The target is a STAS/SEC14 domain-containing protein from Flavobacterium.

Target sequence: MNIVITAENRDDYLFVVSKGEIESSQELAVHAGMIYEEFMKYAPKKVLIYQLETTFPTELSAYLTLVNHYIENFSNEAISAKVAVVIAEEYKEIGEFWETVCTNRGFLYHSFTDLDKAERWLLK

Starting nanobody, numbered sequentially along the chain: QVQLQESGGGLVQPGGSLRLSCAASGTIRNSYQMGWYRQAPGKERELVASIYGEDITRYAESVEGRFTISRDNVKNTLYLQMNSLKPEDTAMYYCRDFKHNSWGQGTQVTVSS

This is the structural model for those sequences.
């Protein structure tokens, strides 16, 4: 597994960059956990997660396991932050799925394929 | 609801070993991600090791190869085996259950000759 996560605490938001190839539900869960570690380190109110160089599994069943490990179990902690994610166009349907899961649980979370749009939404 | 209690800290000479334990009041079997953090005087609390599920582990660069995180879901306990200890490892060590966002009270590790 070759996932790299970096974080930069900017004035207006935490900027998180993920890079790598995520090929399984297990790798997806570890990736989510790595991002969550940055949340816990910085305790940010606003986060922009830049994932244009990250590849994701396309089968929705991989994401149900992620829901069980993180969203269903971390919902109170995740609600405290406003989160924008930027993903490649080819993963747009996955981003929309995950956005629906998050917003149905009350998280301020939106998926974008355009960095400028994501930043504008995050800063409103 | 989970309460965490660390133990196994103490005073040890450089090059020595310690094994930290973190006992939980509730089950940790379903807590996918757990970790050990440490905080040295005057420094920020830092993640030392994480475990994901049963056997996927990640370590801070400063401890990789020397420390081993593990868990025993039957005993409801998280462990940190610390070998080749250095003075720089001196800190208060905390375990964390990410599912319940729970911390323990900490156990002091002091590496001094």
């Amino acid at each position: 597994m070759n996932i790299v996560i970096t974080a930069e605490n900017r004035d207006d938001y935490l900027f998180v960059v993920s890079k790598g190839e995520i090929e399984s539900s297990q790798e997806l869960a570890v990736h989510a956990g790595m991002i969550y570690e940055e949340f816990m380190k910085y305790a940010p109110k606003k986060v922009l997660i830049y994932q244009l160089e990250t590849t994701f599994p396309t089968e929705l069943s991989a994401y149900l396991t992620l829901v069980n490990h993180y969203i269903e179990n971390f919902s109170n902690e995740a609600i405290s932050a406003k989160v924008a994610v930027v993903i490649a166009e080819e993963y747009k349907e996955i981003g929309e799925f995950w956005e629906t899961v998050c917003t149905n649980r009350g998280f301020l979370y939106h998926s974008f394929t355009d960095l400028d749009k994501a930043e504008r939404w995050l800063l409103k | 609801q989970v309460q965490l209690q660390e133990s196994g800290g103490g005073l040890v000479q450089p090059g020595g070993s310690l094994r930290l334990s973190c006992a939980a009041s509730g089950t940790i079997r379903n807590s996918y991600q757990m970790g050990w953090y440490r905080q040295a005087p005057g420094k920020e609390r830092e993640l030392v090791a994480s475990i994901y599920g049963e056997d996927i582990t990640r370590y801070a660069e400063s401890v990789e190869g020397r420390f081993t995180i593990s868990r025993d879901n039957v005993k409801n306990t998280l462990y940190l085996q610390m070998n080749s200890l250095k003075p720089e490892d001196t800190a208060m060590y905390y375990c964390r259950d990410f599912k319940h966002n729970s911390w323990g009270q900490g156990t002091q590790v002091t590496v001094s000759s």

Every structure and binding outcome here is a prediction, with no measured affinity behind it.

Problem: The starting nanobody is our first reference. Its Y52, in CDR2, rests against target V30 and G33 and hydrogen-bonds to E37. What does Y52→R do?

Solution: The variant is predicted to bind far more weakly, and no reliable pose emerges. Arginine might seem a natural partner for glutamate, but its flexible chain probably cannot replace the fit of the tyrosine ring against the helix.

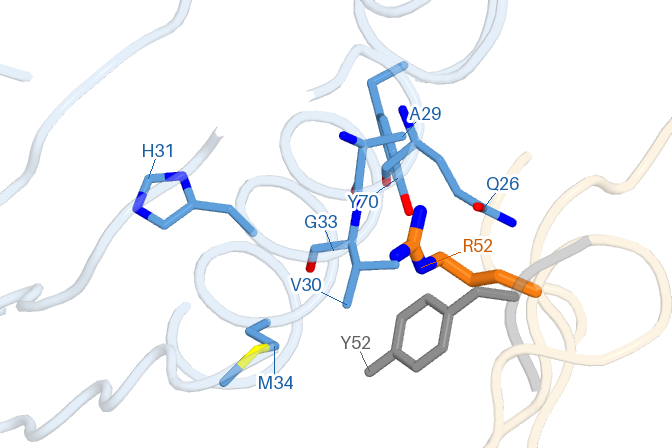
Y52→R overlaid on the reference pose near target V30, G33 and M34, with the old side chain gray, the new one orange and target residues blue. In every panel, a dashed line is a polar contact in that particular model; the text follows the consensus of the predictions, so the two can differ.

Problem: What if Y52→R comes with Y32→H in CDR1 and K99→L in CDR3? In the reference, binder Y32 touches target A29, H69 and Y70, while binder K99 lies against target N73.

Solution: This combination comes out far behind in the prediction, with its placement uncertain. The swap at 52 could account for that alone, so we learn little about the other two.

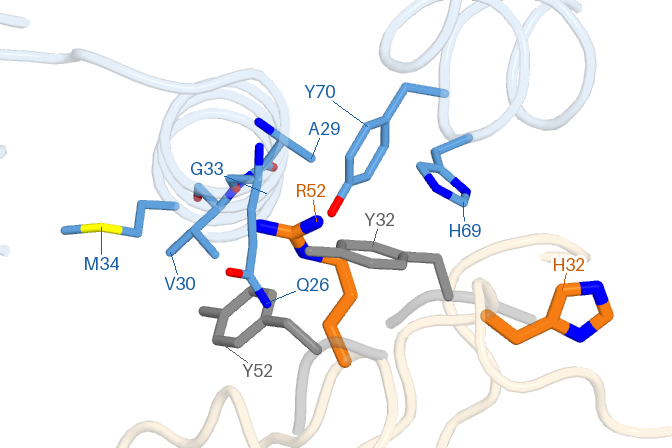
Y52→R and Y32→H superimposed on the reference pose, near target A29, V30, H69 and Y70.

Problem: Binder R58, in CDR2, leans on target M34. What happens when R58→G removes its side chain?

Solution: The variant is expected to be a much weaker binder and cannot be placed with confidence. Glycine leaves nothing to cover the methionine, and may also loosen the backbone beside the other CDR2 contacts.

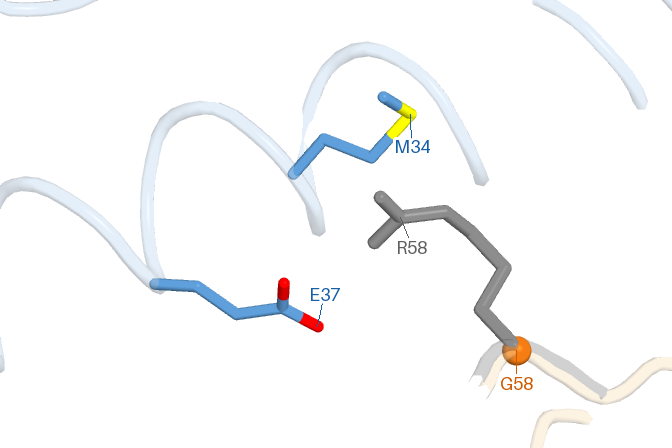
R58→G laid over the reference pose, beside target M34 and E37.

Problem: Y52→W offers a different aromatic ring where the binder's tyrosine meets target V30, G33 and E37. How does it compare?

Solution: It is predicted to destabilize the complex greatly, leaving no trustworthy pose. Tryptophan is bulkier and lacks the hydroxyl that can bond to E37, which suggests that the site asks for more than aromatic character.

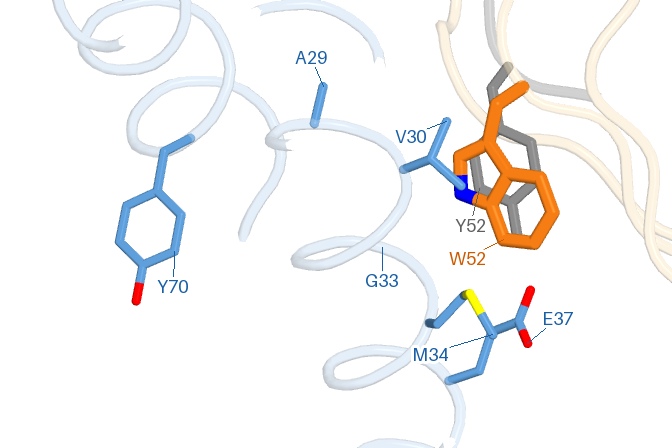
Y52→W among target V30, G33, M34 and E37.

Problem: In CDR3, binder F98 sits against target E37. What follows from F98→G?

Solution: Predicted binding is far weaker, and the arrangement of the two proteins is unresolved. The ring probably supplies useful packing, since even glutamate has a nonpolar stretch to lean on. Glycine may also make the loop floppier.

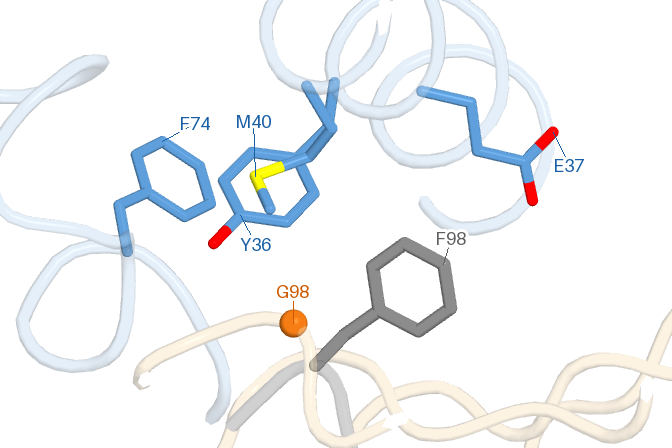
F98→G beside target Y36, E37, M40 and F74.

Problem: Binder Y32 contacts target A29, H69 and Y70, binder Y52 meets target V30, G33 and E37, and I56 in CDR2 touches target Q26 and V30. How do Y32→N, Y52→R and I56→R fare together?

Solution: They come out far behind in the prediction, without a dependable pose. Three packing side chains turn polar or charged at once, but Y52→R is again present, so the other swaps cannot be judged separately.

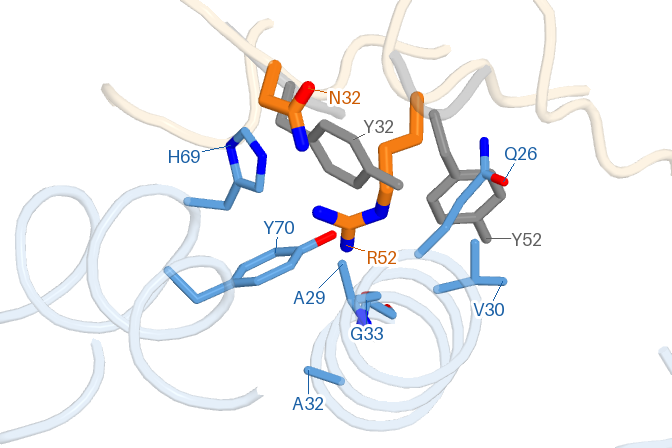
Y52→R and Y32→N overlaid on the reference pose, near target A29, V30, G33 and Y70.

Problem: Binder Q33, in CDR1, lies against target G33 and hydrogen-bonds to its backbone, as well as to target E37 and Y70. What does Q33→H change?

Solution: The variant is predicted to bind more tightly and becomes the reference. Histidine gives up the backbone bond to target G33 but stays against it, and now packs against E37 and Y70 while still hydrogen-bonding to both. A compact, rigid ring probably helps by combining polar bonds with a flat contact surface.

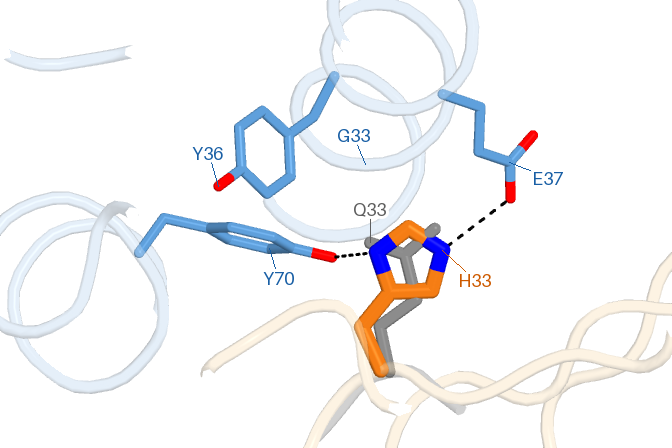
Binder Q33→H with target G33, Y36, E37 and Y70.

Problem: With binder H33 in place, F98 reaches target Y36, E37 and M40. Binder Y32 still touches target A29, H69 and Y70, and binder I56 touches target Q26 and V30. What about Y32→M, I56→T and F98→H together?

Solution: This is expected to be a much weaker binder, and its pose is too uncertain to read. Less hydrophobic packing at 56 and 98 is a plausible cause, though no single swap can be blamed.

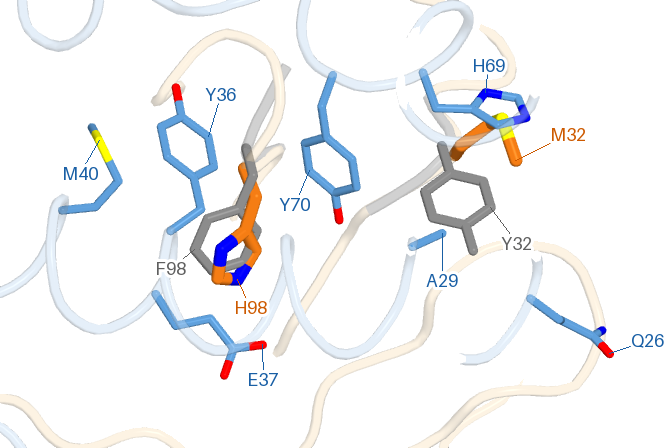
Y32→M and F98→H set on the reference pose, near target Y36, E37, M40, H69 and Y70.

Problem: Binder G53, in CDR2, makes no consistent contact with the target. Does G53→S matter?

Solution: It is predicted to stabilize the complex, and S53 joins H33 in the reference. The serine touches target H69, and binder Y52 now also packs against target E37. Meanwhile, binder Y32 loses its contacts with target A29, H69 and Y70. Serine may steady CDR2 while adding a foothold, apparently enough to outweigh that loss.

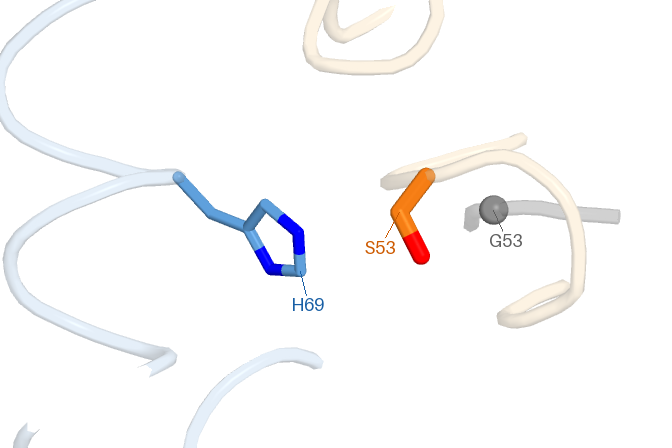
G53→S next to target H69.

Problem: R58→K keeps the positive charge where the binder's arginine lies along target M34. How does lysine do?

Solution: The variant is predicted to bind much more weakly. Lysine still touches M34, so the contacts do not explain the drop. Taken with the glycine result, it hints that arginine's reach or its flat guanidinium group matters.

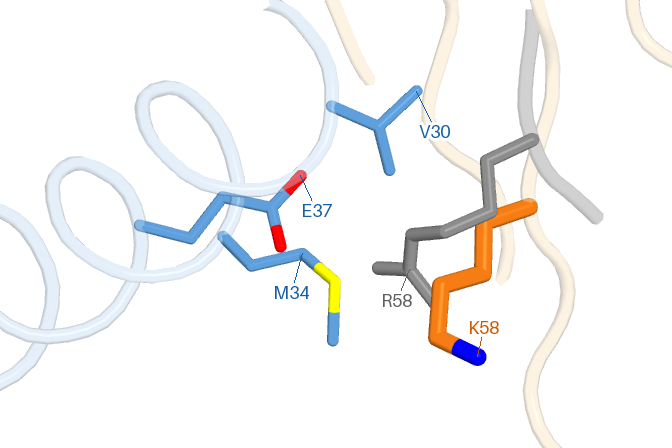
R58→K near target V30, M34 and E37.

Problem: Binder R96, in CDR3, only grazes target M40. What is the effect of R96→Y?

Solution: The variant comes out about level in the prediction, so the reference keeps R96. Tyrosine settles against M40 and the pose shifts. Binder Y52 gains contact with target M34, binder S53 bonds to the backbone of target Q26, and binder I56 trades target Q26 for M1. Binder K99 loses target N73. The gains and losses seem to cancel.

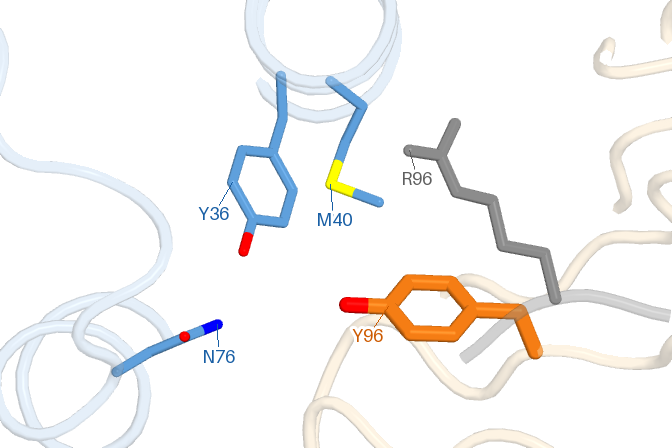
R96→Y with target Y36, M40 and N76.

Problem: Binder H33 now nestles against target G33, Y36 and E37, hydrogen-bonds to E37 and Y70, and bonds through its backbone to target N73. What does H33→Y do here?

Solution: It is predicted to destabilize the complex severely, and no convincing pose is found. Tyrosine is probably too long for a space where histidine can both fit and reach its polar partners.

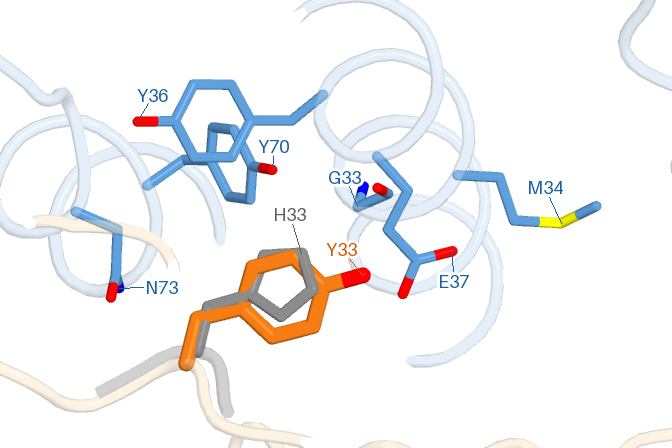
Binder H33→Y overlaid on the reference pose, among target G33, Y36, E37, Y70 and N73.

Problem: Binder H33 and the CDR2 residue S50 both hydrogen-bond to target E37, with H33 also engaging target G33, Y36, Y70 and N73. Binder R96 brushes target M40. How does the trio H33→S, S50→N and R96→V perform?

Solution: The variant is expected to be a far weaker binder. Binder S33 and N50 both still bond to E37, and S33 touches target Y36 and E37, but the histidine's other links are gone and V96 finds no regular partner. In the shifted pose, binder Y32 gains contact with target G33 and a bond to the backbone of A29, while binder L47, F98 and K99 lose target E37, M40 and N73, respectively. Bonding to E37 appears insufficient without the surrounding fit, though the swaps' effects cannot be separated.

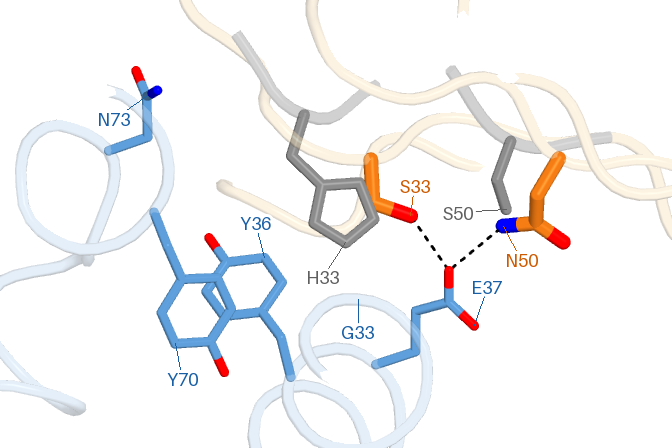
Binder H33→S and S50→N near target G33, Y36, E37 and Y70.

Problem: The ring of binder F98 spans target Y36, E37 and M40. What happens with another hydrophobic side chain, through F98→M?

Solution: The variant comes out far behind in the prediction. The pose moves, and methionine makes a backbone hydrogen bond to Y36 without reproducing the ring's packing. As with glycine, the missing ingredient is probably a broad, rigid surface.

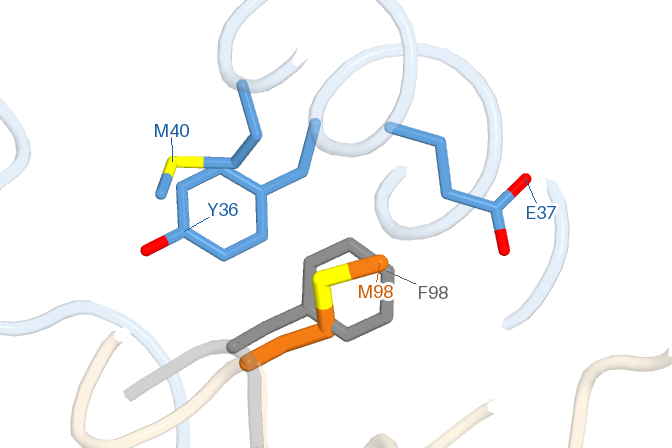
F98→M beside target Y36, E37 and M40.

Problem: In the binder's CDR1, R29 has no lasting target contact, S31 touches target H69, and Y32 now only skims target N73. What comes of R29→L, S31→N and Y32→S?

Solution: The variant is predicted to bind more tightly, and all three swaps enter the reference. Binder N31 keeps the H69 contact and adds a hydrogen bond from its own backbone to N73. Binder L29 has no regular partner either, and S32 remains marginal. The new bond suggests a better-seated loop, but the credit belongs to the set.

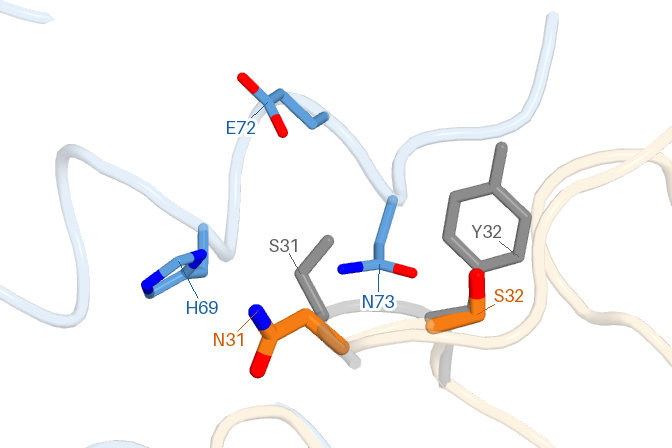
S31→N and Y32→S near target H69, E72 and N73.

Problem: Binder Y52 covers target V30, G33 and E37 and still hydrogen-bonds to E37. How does Y52→E fare?

Solution: It is predicted to bind far more weakly, with no credible pose, and the reference stays. Glutamate removes the ring and puts a negative charge near E37, so lost packing and repulsion are both likely.

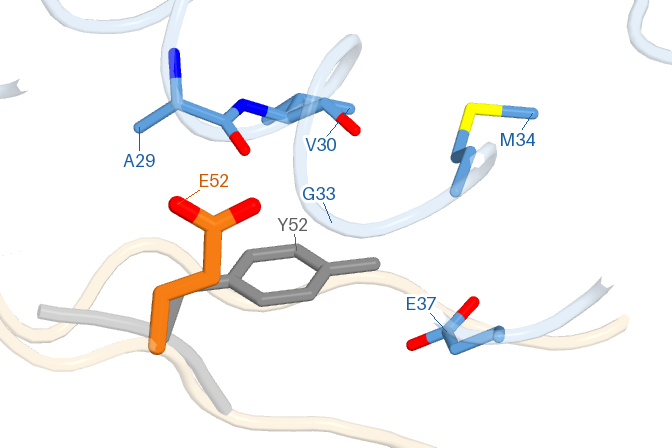
Y52→E superimposed on the reference pose, near target V30, G33, M34 and E37.

The best design carries R29→L, S31→N, Y32→S, Q33→H and G53→S. It is expected to be a much stronger binder than the starting nanobody, and its interface is modelled with confidence.

Final sequence: QVQLQESGGGLVQPGGSLRLSCAASGTILNNSHMGWYRQAPGKERELVASIYSEDITRYAESVEGRFTISRDNVKNTLYLQMNSLKPEDTAMYYCRDFKHNSWGQGTQVTVSS

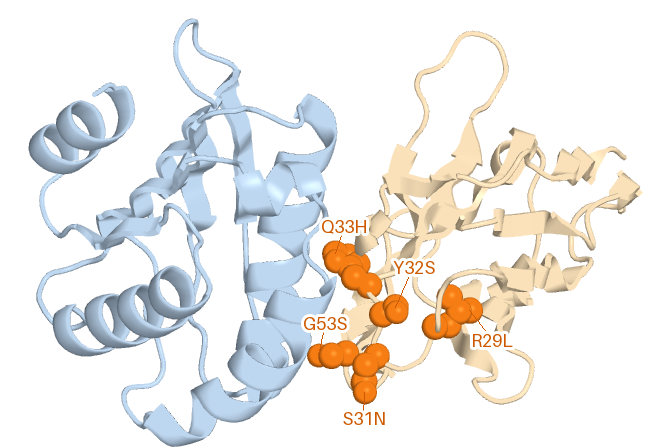
The whole final complex, with the target pale blue, the binder pale orange and the side chains that differ from the start as orange spheres.

So what does this target want? The predictions favor a binder that surrounds target E37 with polar partners while fitting closely against its helix. In the final model, binder H33, S50 and Y52 hydrogen-bond to that glutamate, R58 forms a salt bridge with it, and framework L47 rests against it.

Four binder positions look especially selective. The favored choices are a compact, hydrogen-bonding histidine at 33, tyrosine's ring and hydroxyl at 52, arginine over target M34 at 58, and phenylalanine across target Y36, E37 and M40 at 98. Toward target H69 and N73, the predictions favor a small serine at binder position 53 and the CDR1 combination of L29, N31 and S32. Binder position 96 accepts either arginine or tyrosine.

The swaps to avoid, by these predictions, are larger rings at 33 or 52, either charge at 52, and glycine at 58 or 98. Even lysine at 58 and methionine at 98 are computed to cost a great deal, which suggests that keeping charge or hydrophobicity is not enough here without the matching shape.